Designing a minibinder against a bacterial methylated-DNA–protein-cysteine methyltransferase

Our target was a bacterial methylated-DNA–protein-cysteine methyltransferase: MKILHIDSKIGGLEIIEESDFITNLSFLRYKELIKNDCTPLLKETKRQIDAYFEGKLKVFDLPLKLDGSDFRIKVLKALQEIPYGEVVSYKDIALKIGNEKASRAVGMANNKNKIPIIIPCHRVIGKSGKLVGYGGGLDIKTYLLNMEQYYLGLQPQ

The starting binder, our first template, was: SIKELMKRLAEILEEQSKVYGADQRESVKLARQIAKEAIEEGLSPEEARRELIAGYREVLEEFREKGMSEDAYKYSLGNFIMNLDPYLEENQ

Co-folded model of the target and the binder:
Amino acid sequence: MKILHIDSKIGGLEIIEESDFITNLSFLRYKELIKNDCTPLLKETKRQIDAYFEGKLKVFDLPLKLDGSDFRIKVLKALQEIPYGEVVSYKDIALKIGNEKASRAVGMANNKNKIPIIIPCHRVIGKSGKLVGYGGGLDIKTYLLNMEQYYLGLQPQ
Amino acid sequence: SIKELMKRLAEILEEQSKVYGADQRESVKLARQIAKEAIEEGLSPEEARRELIAGYREVLEEFREKGMSEDAYKYSLGNFIMNLDPYLEENQ
Repeated sequence: MKILHIDSKIGGLEIIEESDFITNLSFLRYKELIKNDCTPLLKETKRQIDAYFEGKLKVFDLPLKLDGSDFRIKVLKALQEIPYGEVVSYKDIALKIGNEKASRAVGMANNKNKIPIIIPCHRVIGKSGKLVGYGGGLDIKTYLLNMEQYYLGLQPQ
Repeated sequence: SIKELMKRLAEILEEQSKVYGADQRESVKLARQIAKEAIEEGLSPEEARRELIAGYREVLEEFREKGMSEDAYKYSLGNFIMNLDPYLEENQ
């Protein structure tokens, strides 16, 4: 298990690699950055995350390890298909995975995403467009959504 | 004053937080004005970011004491910080 802490505009991030796959991204916020493992994959992951926060990367290309039930994995894969700067509802994801009545369960799977940002769970919004349910907190979710709008040139003048 | 602008912004962002995609024109304008005034007072971009985030948290605590929801508080903070960053980076 290899662990890297990186700084970002939203505070510290913890990245975990296991067996040549990224398994976790965690929000450290302003906690001290103390882990500095170095692997080719962690270095590339940092490069992509830095580029994302600079508006230079809109699609992550990294080997990820997805864990959980078949349902959770279907949800996570559907999240990966949400385009940069777009949002969808939990119902939209439930429809996409062929279980239109599973919106609540989709919300739970979305909130337990172990690799946020890279798997864009922040791009799912609640009923009537309400921002709800984000494992990293609504301040981070709001930042990421607004940043994506800004770099697409969609933020008002 | 910057604090007065922050209080006005907090009022706007509390209303704006109720639905994704609400009109952001006034809140973006105010956030840019706050950042501009901090730079004009002689703060470096890094100093301005740190001080403005801290000051805005203090303003939001006053609103939370008066009943602002935790969701609105967090929305407002994330919105403010994002609107500062592009402006402060352009002024380095």

Every structure and change in binding described here was computed, not measured.

Predicted binding for the Q24K+K74Q+M82F variant was weaker than for the template. On binder helix 2, Lys24 gained a hydrogen bond to target Asn146, while Gln74 and Phe82 on helix 4 kept their predecessors' partners. But binder Val28 lost target Gln155 and Pro156, and binder Asn83 lost its hydrogen bond to Gln155, perhaps outweighing the gain.

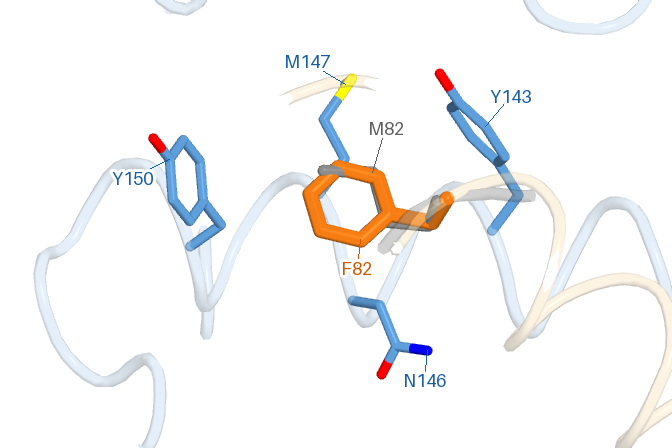
M82F beside target Tyr143 and Tyr150, with the old side chain gray, the new one orange and target residues blue. Each close-up shows one of several predicted models, with close polar atoms joined by dashes; the description keeps to bonds found in a majority of the models.

V28Q+R57L seemed to hurt modelled binding badly, leaving no reliable complex. Binder Val28 had rested against target Gln155 and Pro156, and Arg57 on helix 3 had grazed target Tyr30. A polar glutamine may have suited the proline ring less well than valine.

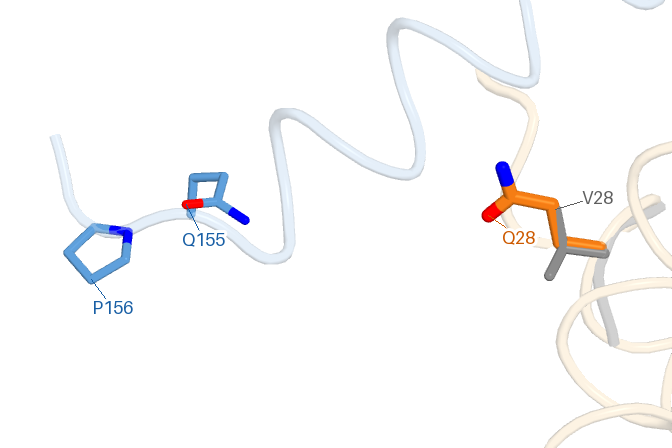
V28Q beside target Gln155 and Pro156.

Versus the template, R25E+D71Q was predicted to bind far worse, with no dependable placement. Binder Arg25 on helix 2 had touched target Pro156, and Asp71 on helix 4 had touched target Leu138. One charge was reversed and another removed, but those nonpolar partners did not explain the loss.

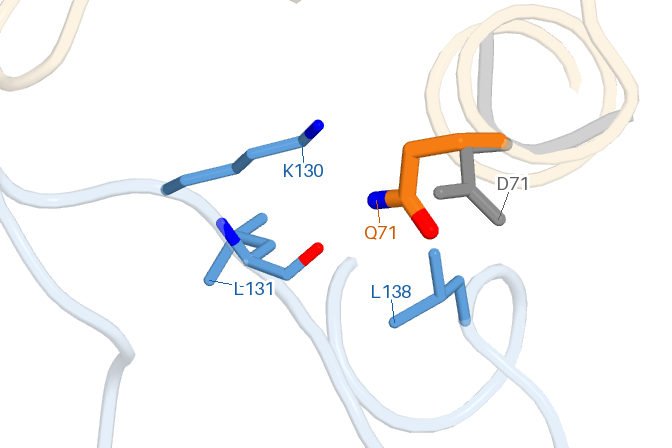
D71Q overlaid on the template's pose, near target Lys130 and Leu138.

D71W+N79L+D85Y, placed in the template, shifted computed binding sharply for the worse, and the docking became uncertain. On binder helix 4, Asp85 had hydrogen-bonded to target Tyr143, and Asn79 had brushed target Thr142 and Asn146. Large rings replacing two short aspartates may have crowded this face.

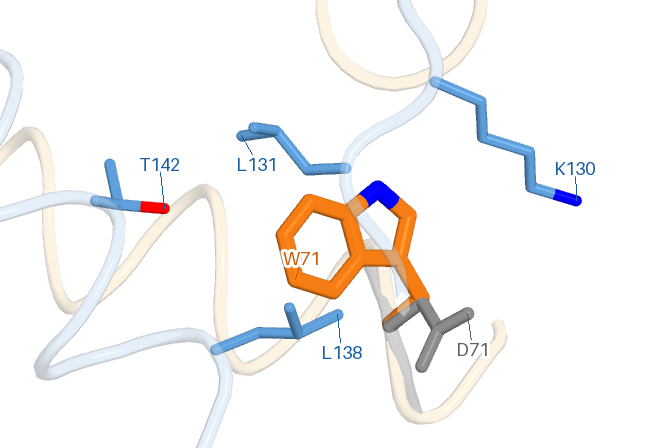
D71W overlaid on the template's pose, near target Leu131, Leu138 and Thr142.

Next came Q24T+P86H, predicted to be a much looser binder than the template, with no trustworthy arrangement. Binder Gln24 had made only glancing contacts, whereas Pro86 on helix 4 had lain against target Tyr150. The more polar histidine possibly fitted that ring poorly.

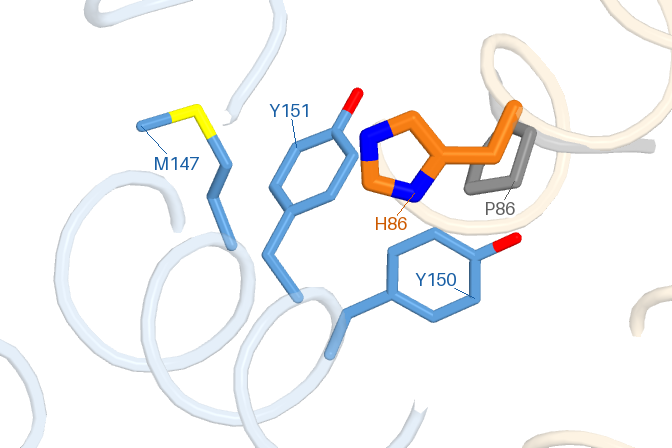
P86H beside target Met147, Tyr150 and Tyr151.

The prediction for Y20P+K74Q+M82F was reduced affinity. In a binder loop, Tyr20 had nestled against target Val87, Ile125, Gly129 and Leu145, sharing a backbone hydrogen bond with Gly129. Proline, lacking both the aromatic ring and a backbone NH, only touched target Ser128 and Gly129. Binder Gln74 and Phe82 kept the existing partners, but Arg25 and Val28 lost theirs. The diminished loop contact was a plausible cause, and the starting design remained the template.

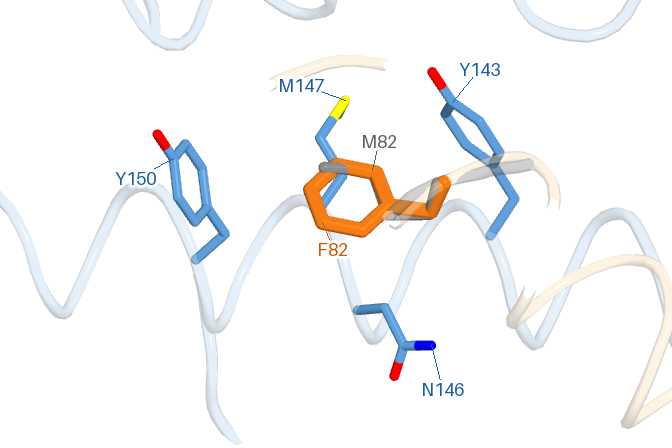
M82F beside target Tyr143, Asn146, Met147 and Tyr150.

Predicted binding for K74Q+M82F+E89D was stronger than for the template, so this variant replaced it. Binder Gln74 still met target Leu138 and Asp139, and Phe82 sat among target Tyr143, Asn146, Met147 and Tyr150, reasonable surroundings for an aromatic ring. Further along helix 4, the shorter Asp89 kept the salt bridge to target Lys9. Binder Asp85 shifted its packing from target Tyr143 to Lys9, while contacts with target Gln155 were lost. K74Q+M82F had already appeared in two weaker variants, so the accompanying substitution evidently mattered.

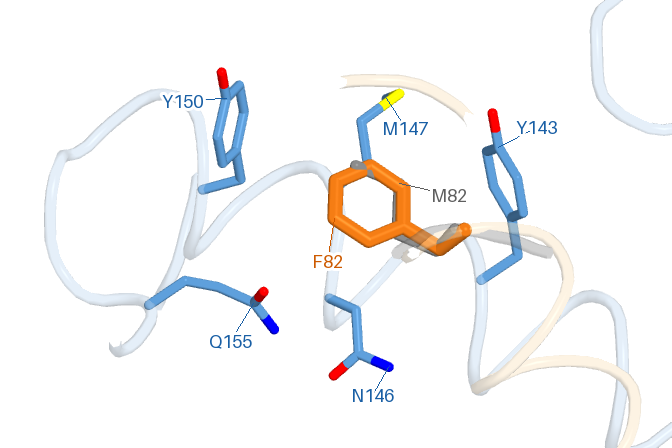
M82F beside target Tyr143, Met147, Tyr150 and Gln155.

R32A+R57P+Q74V appeared very harmful to computed binding and gave no reliable complex. Binder Arg32 on helix 2 had scarcely reached target Gln157, Arg57 had hydrogen-bonded to target Tyr30, and Gln74 had met target Leu138 and Asp139. Proline could not supply that bond and may have disrupted helix 3.

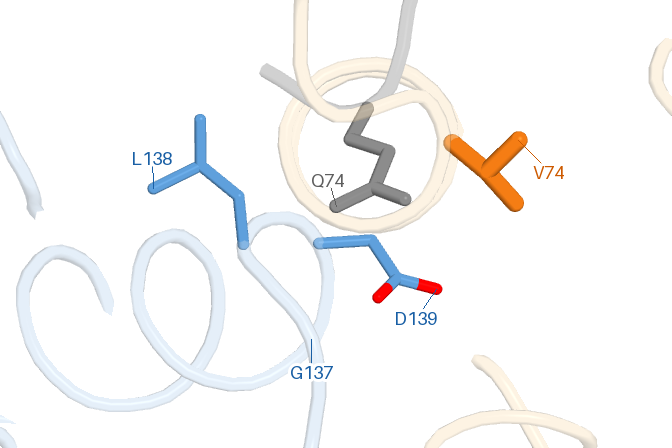
Q74V overlaid on the template's pose, near target Leu138 and Asp139.

Against the template, Y20T+R32H+D85V was expected to bind far worse, and its placement was unresolved. Binder Tyr20 had leaned on target Gly129, while Asp85 had touched target Lys9 and hydrogen-bonded to Tyr143. Valine's side chain cannot make that bond, though shrinking the loop residue may also have mattered.

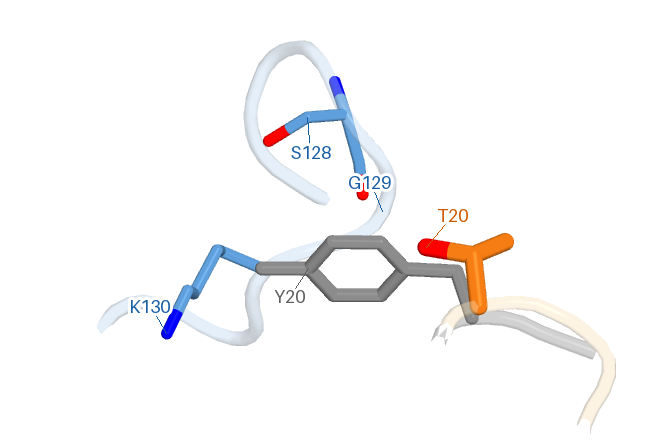
Y20T overlaid on the template's pose, near target Ser128, Gly129 and Lys130.

Putting S27A+P86I into the template shifted predicted binding favorably, and both substitutions were kept. Binder Ile86 took over the contact with target Tyr150, to which binder Glu90 gained a hydrogen bond. Asp85 moved its packing from target Lys9 back to Tyr143, and binder Arg25 let go of target Pro156. Position 27 on helix 2 had no steady target contact before or after. Alanine and isoleucine suit helices better than serine and proline, so either substitution may have steadied the binder.

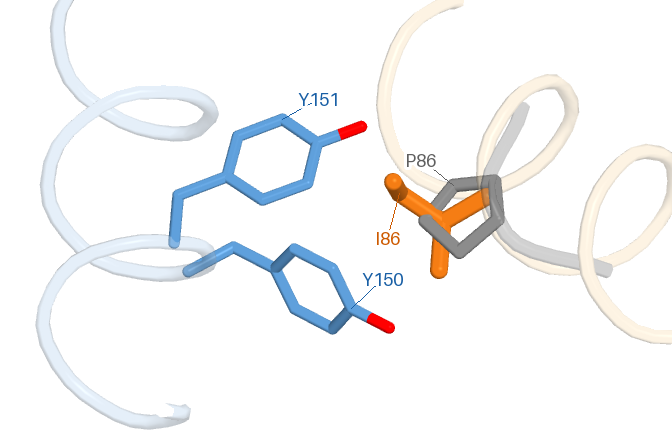
P86I beside target Tyr150 and Tyr151.

With V19D+G78T+F82E, the result was a far looser predicted binder, without a credible docking. Binder Val19 in the loop had skimmed target Ser128 and Gly129, and Gly78 on helix 4 had lain close to target Asp139, Thr142 and Tyr143. Threonine may have lacked room there, while Glu82 would have brought charge into a largely hydrophobic patch.

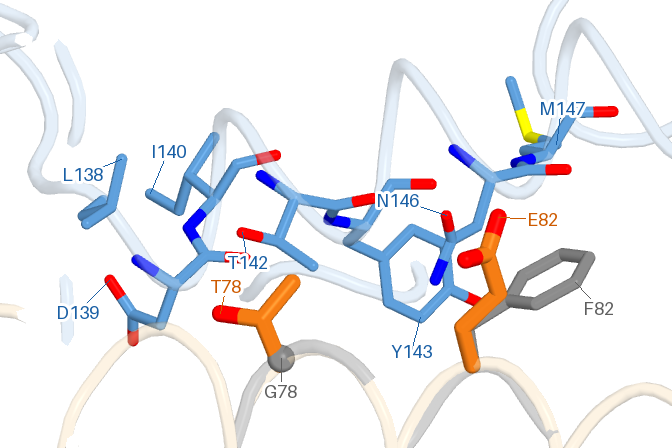
F82E and G78T overlaid on the template's pose, near target Thr142, Tyr143 and Met147.

K7R+D89E was computed to be roughly affinity-neutral, and the template stayed. Binder position 7 on helix 1 made no steady target contact either way. Glu89 traded the salt bridge with target Lys9 for a hydrogen bond to target Tyr151, possibly an even exchange.

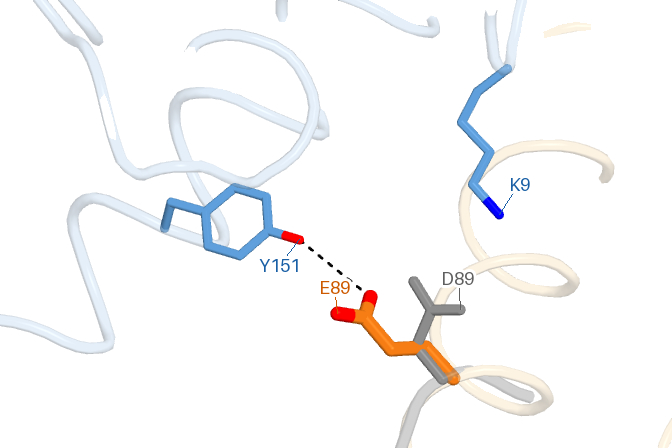
D89E beside target Lys9 and Tyr151.

Modelled binding for G78Y+F82D+D85M fell far below the template's, with no convincing complex. Binder helix 4 gained bulk at Gly78, lost the Phe82 ring and gave up the Asp85 carboxylate that had bonded to target Tyr143. Any of these could have spoiled the fit around that tyrosine.

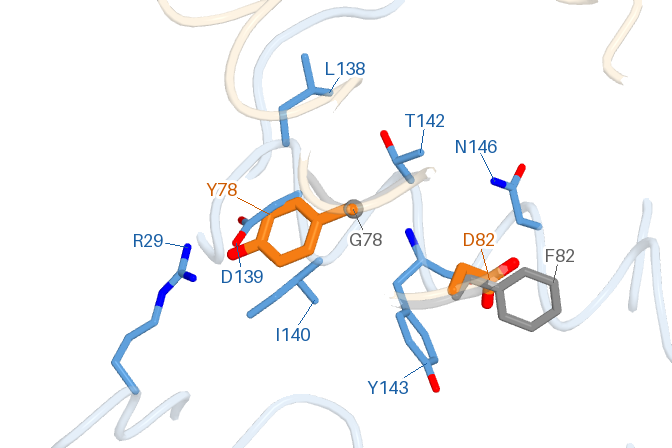
F82D and G78Y overlaid on the template's pose, near target Asp139, Tyr143 and Asn146.

K18R+Y75F+F82L seemed to damage predicted binding severely, leaving the geometry uncertain. Binder Lys18 in the loop had grazed target Lys130, and Tyr75 on helix 4 had pressed against target Leu131 and Thr142. These were conservative substitutions, and the old contacts did not readily explain so large a loss.

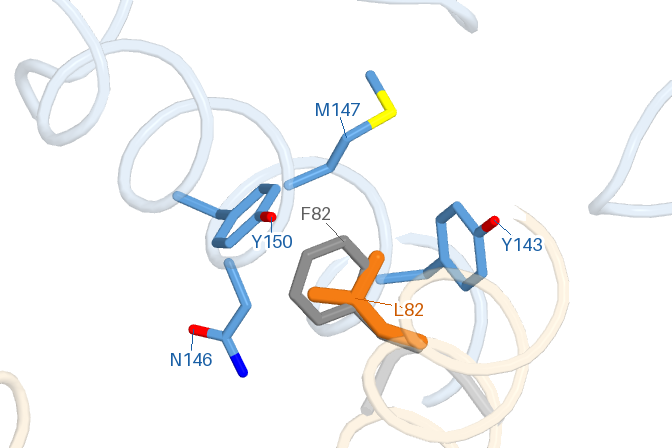
F82L beside target Tyr143, Asn146, Met147 and Tyr150.

Compared with the template, S17K+F82S+I86W was predicted to bind much worse and could not be placed reliably. Binder Ser17 in the loop had no steady target partner, but Phe82 and Ile86 had shared target Tyr150. Serine may have left a gap beside it, and tryptophan may have been too large.

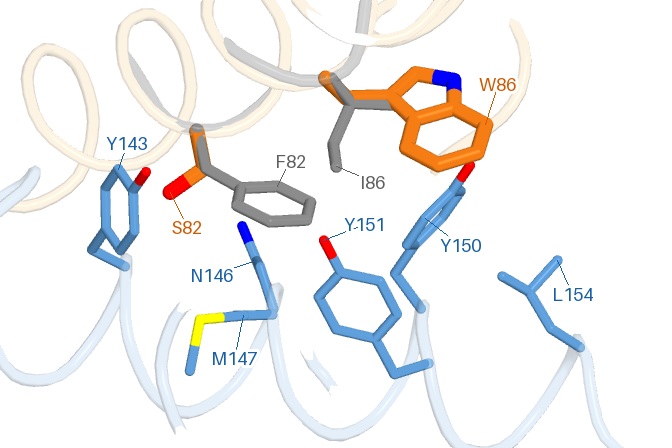
F82S and I86W overlaid on the template's pose, near target Tyr143, Met147 and Tyr150.

D71Y+F82L+D89Q, introduced into the template, moved computed binding steeply downward, with no dependable structure of the complex. It put a ring where binder Asp71 had met target Leu138 and removed the charge paired with target Lys9. Leu82 again accompanied a large loss, perhaps covering its patch poorly, but it was never tested alone.

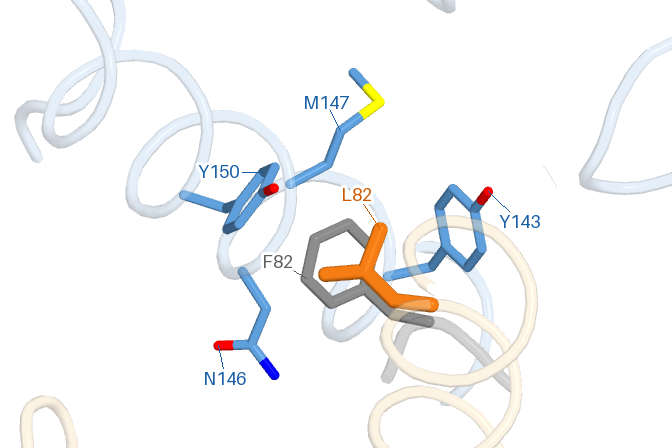
F82L among target Tyr143, Met147 and Tyr150.

Then came K18Q+Q33E+Y73A, a tighter predicted binder, which became the template. Binder Gln18 now lay against target Lys130 and formed a backbone hydrogen bond with target Leu131. Binder Tyr20 gained packing and a hydrogen bond with target Gln149, and Gln74 bonded to the backbone of target Leu138. Removing a positive charge beside Lys130 may have let the loop settle closer. Positions 33 on helix 2 and 73 on helix 4 had no steady target contacts before or after, but could have helped indirectly.

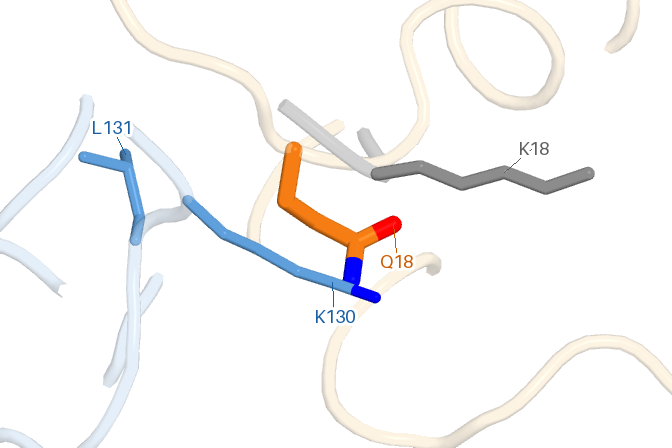
K18Q beside target Lys130 and Leu131.

D71I+G78F+D89Q was predicted to be strongly affinity-reducing and yielded no trustworthy placement. It changed the binder residue facing target Leu138 and again removed the charge facing target Lys9. Phenylalanine, like threonine and tyrosine before it, may have needed space that binder position 78 did not have.

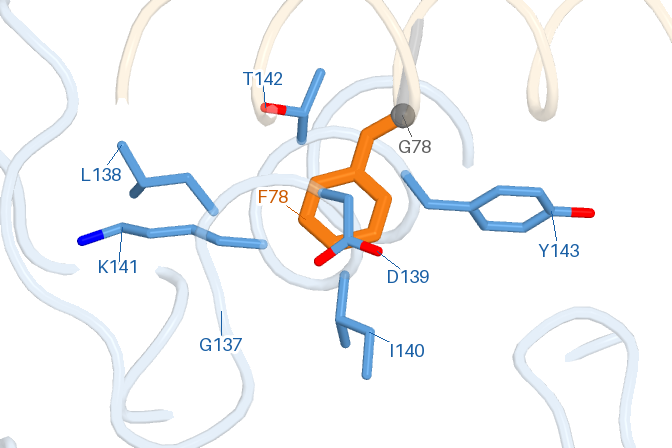
G78F overlaid on the template's pose, near target Asp139, Thr142 and Tyr143.

The best design, predicted to bind far better than the start and with a confidently modelled interface, carried K18Q+S27A+Q33E+Y73A+K74Q+M82F+P86I+E89D: SIKELMKRLAEILEEQSQVYGADQREAVKLAREIAKEAIEEGLSPEEARRELIAGYREVLEEFREKGMSEDAAQYSLGNFIFNLDIYLDENQ

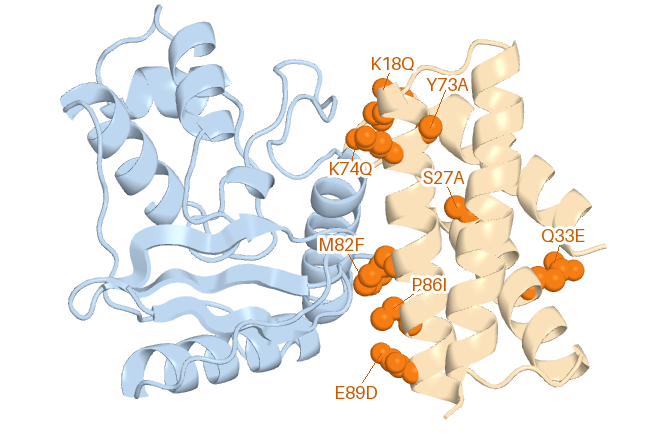
The whole final complex, with the target pale blue, the binder pale orange and side chains that differ from the start as orange spheres.

So what did this target want? The predictions favored hydrophobic side chains along binder helix 4: Ile81 against target Tyr143, aromatic Phe82 among Tyr143, Asn146, Met147 and Tyr150, and Ile86 against Tyr150. Beside these they favored acids, with binder Asp85 bonding to target Tyr143 and Asp89 pairing with target Lys9, although glutamate seemed acceptable at 89. Earlier in that helix, polar Asp71 and Gln74 met target Leu138, and Tyr75 covered target Leu131 and Thr142. In the binder loop, neutral Gln18 and aromatic Tyr20 made backbone bonds to target Leu131 and Gly129, while Arg49 on helix 3 bonded to the backbone of target Lys9.

The predictions disfavored variants that enlarged binder Gly78, put leucine, serine or an acid at 82, removed the acid at 71, 85 or 89, replaced Tyr20, or put proline into helix 3. Because every substitution came with others, these remained inferences from combinations.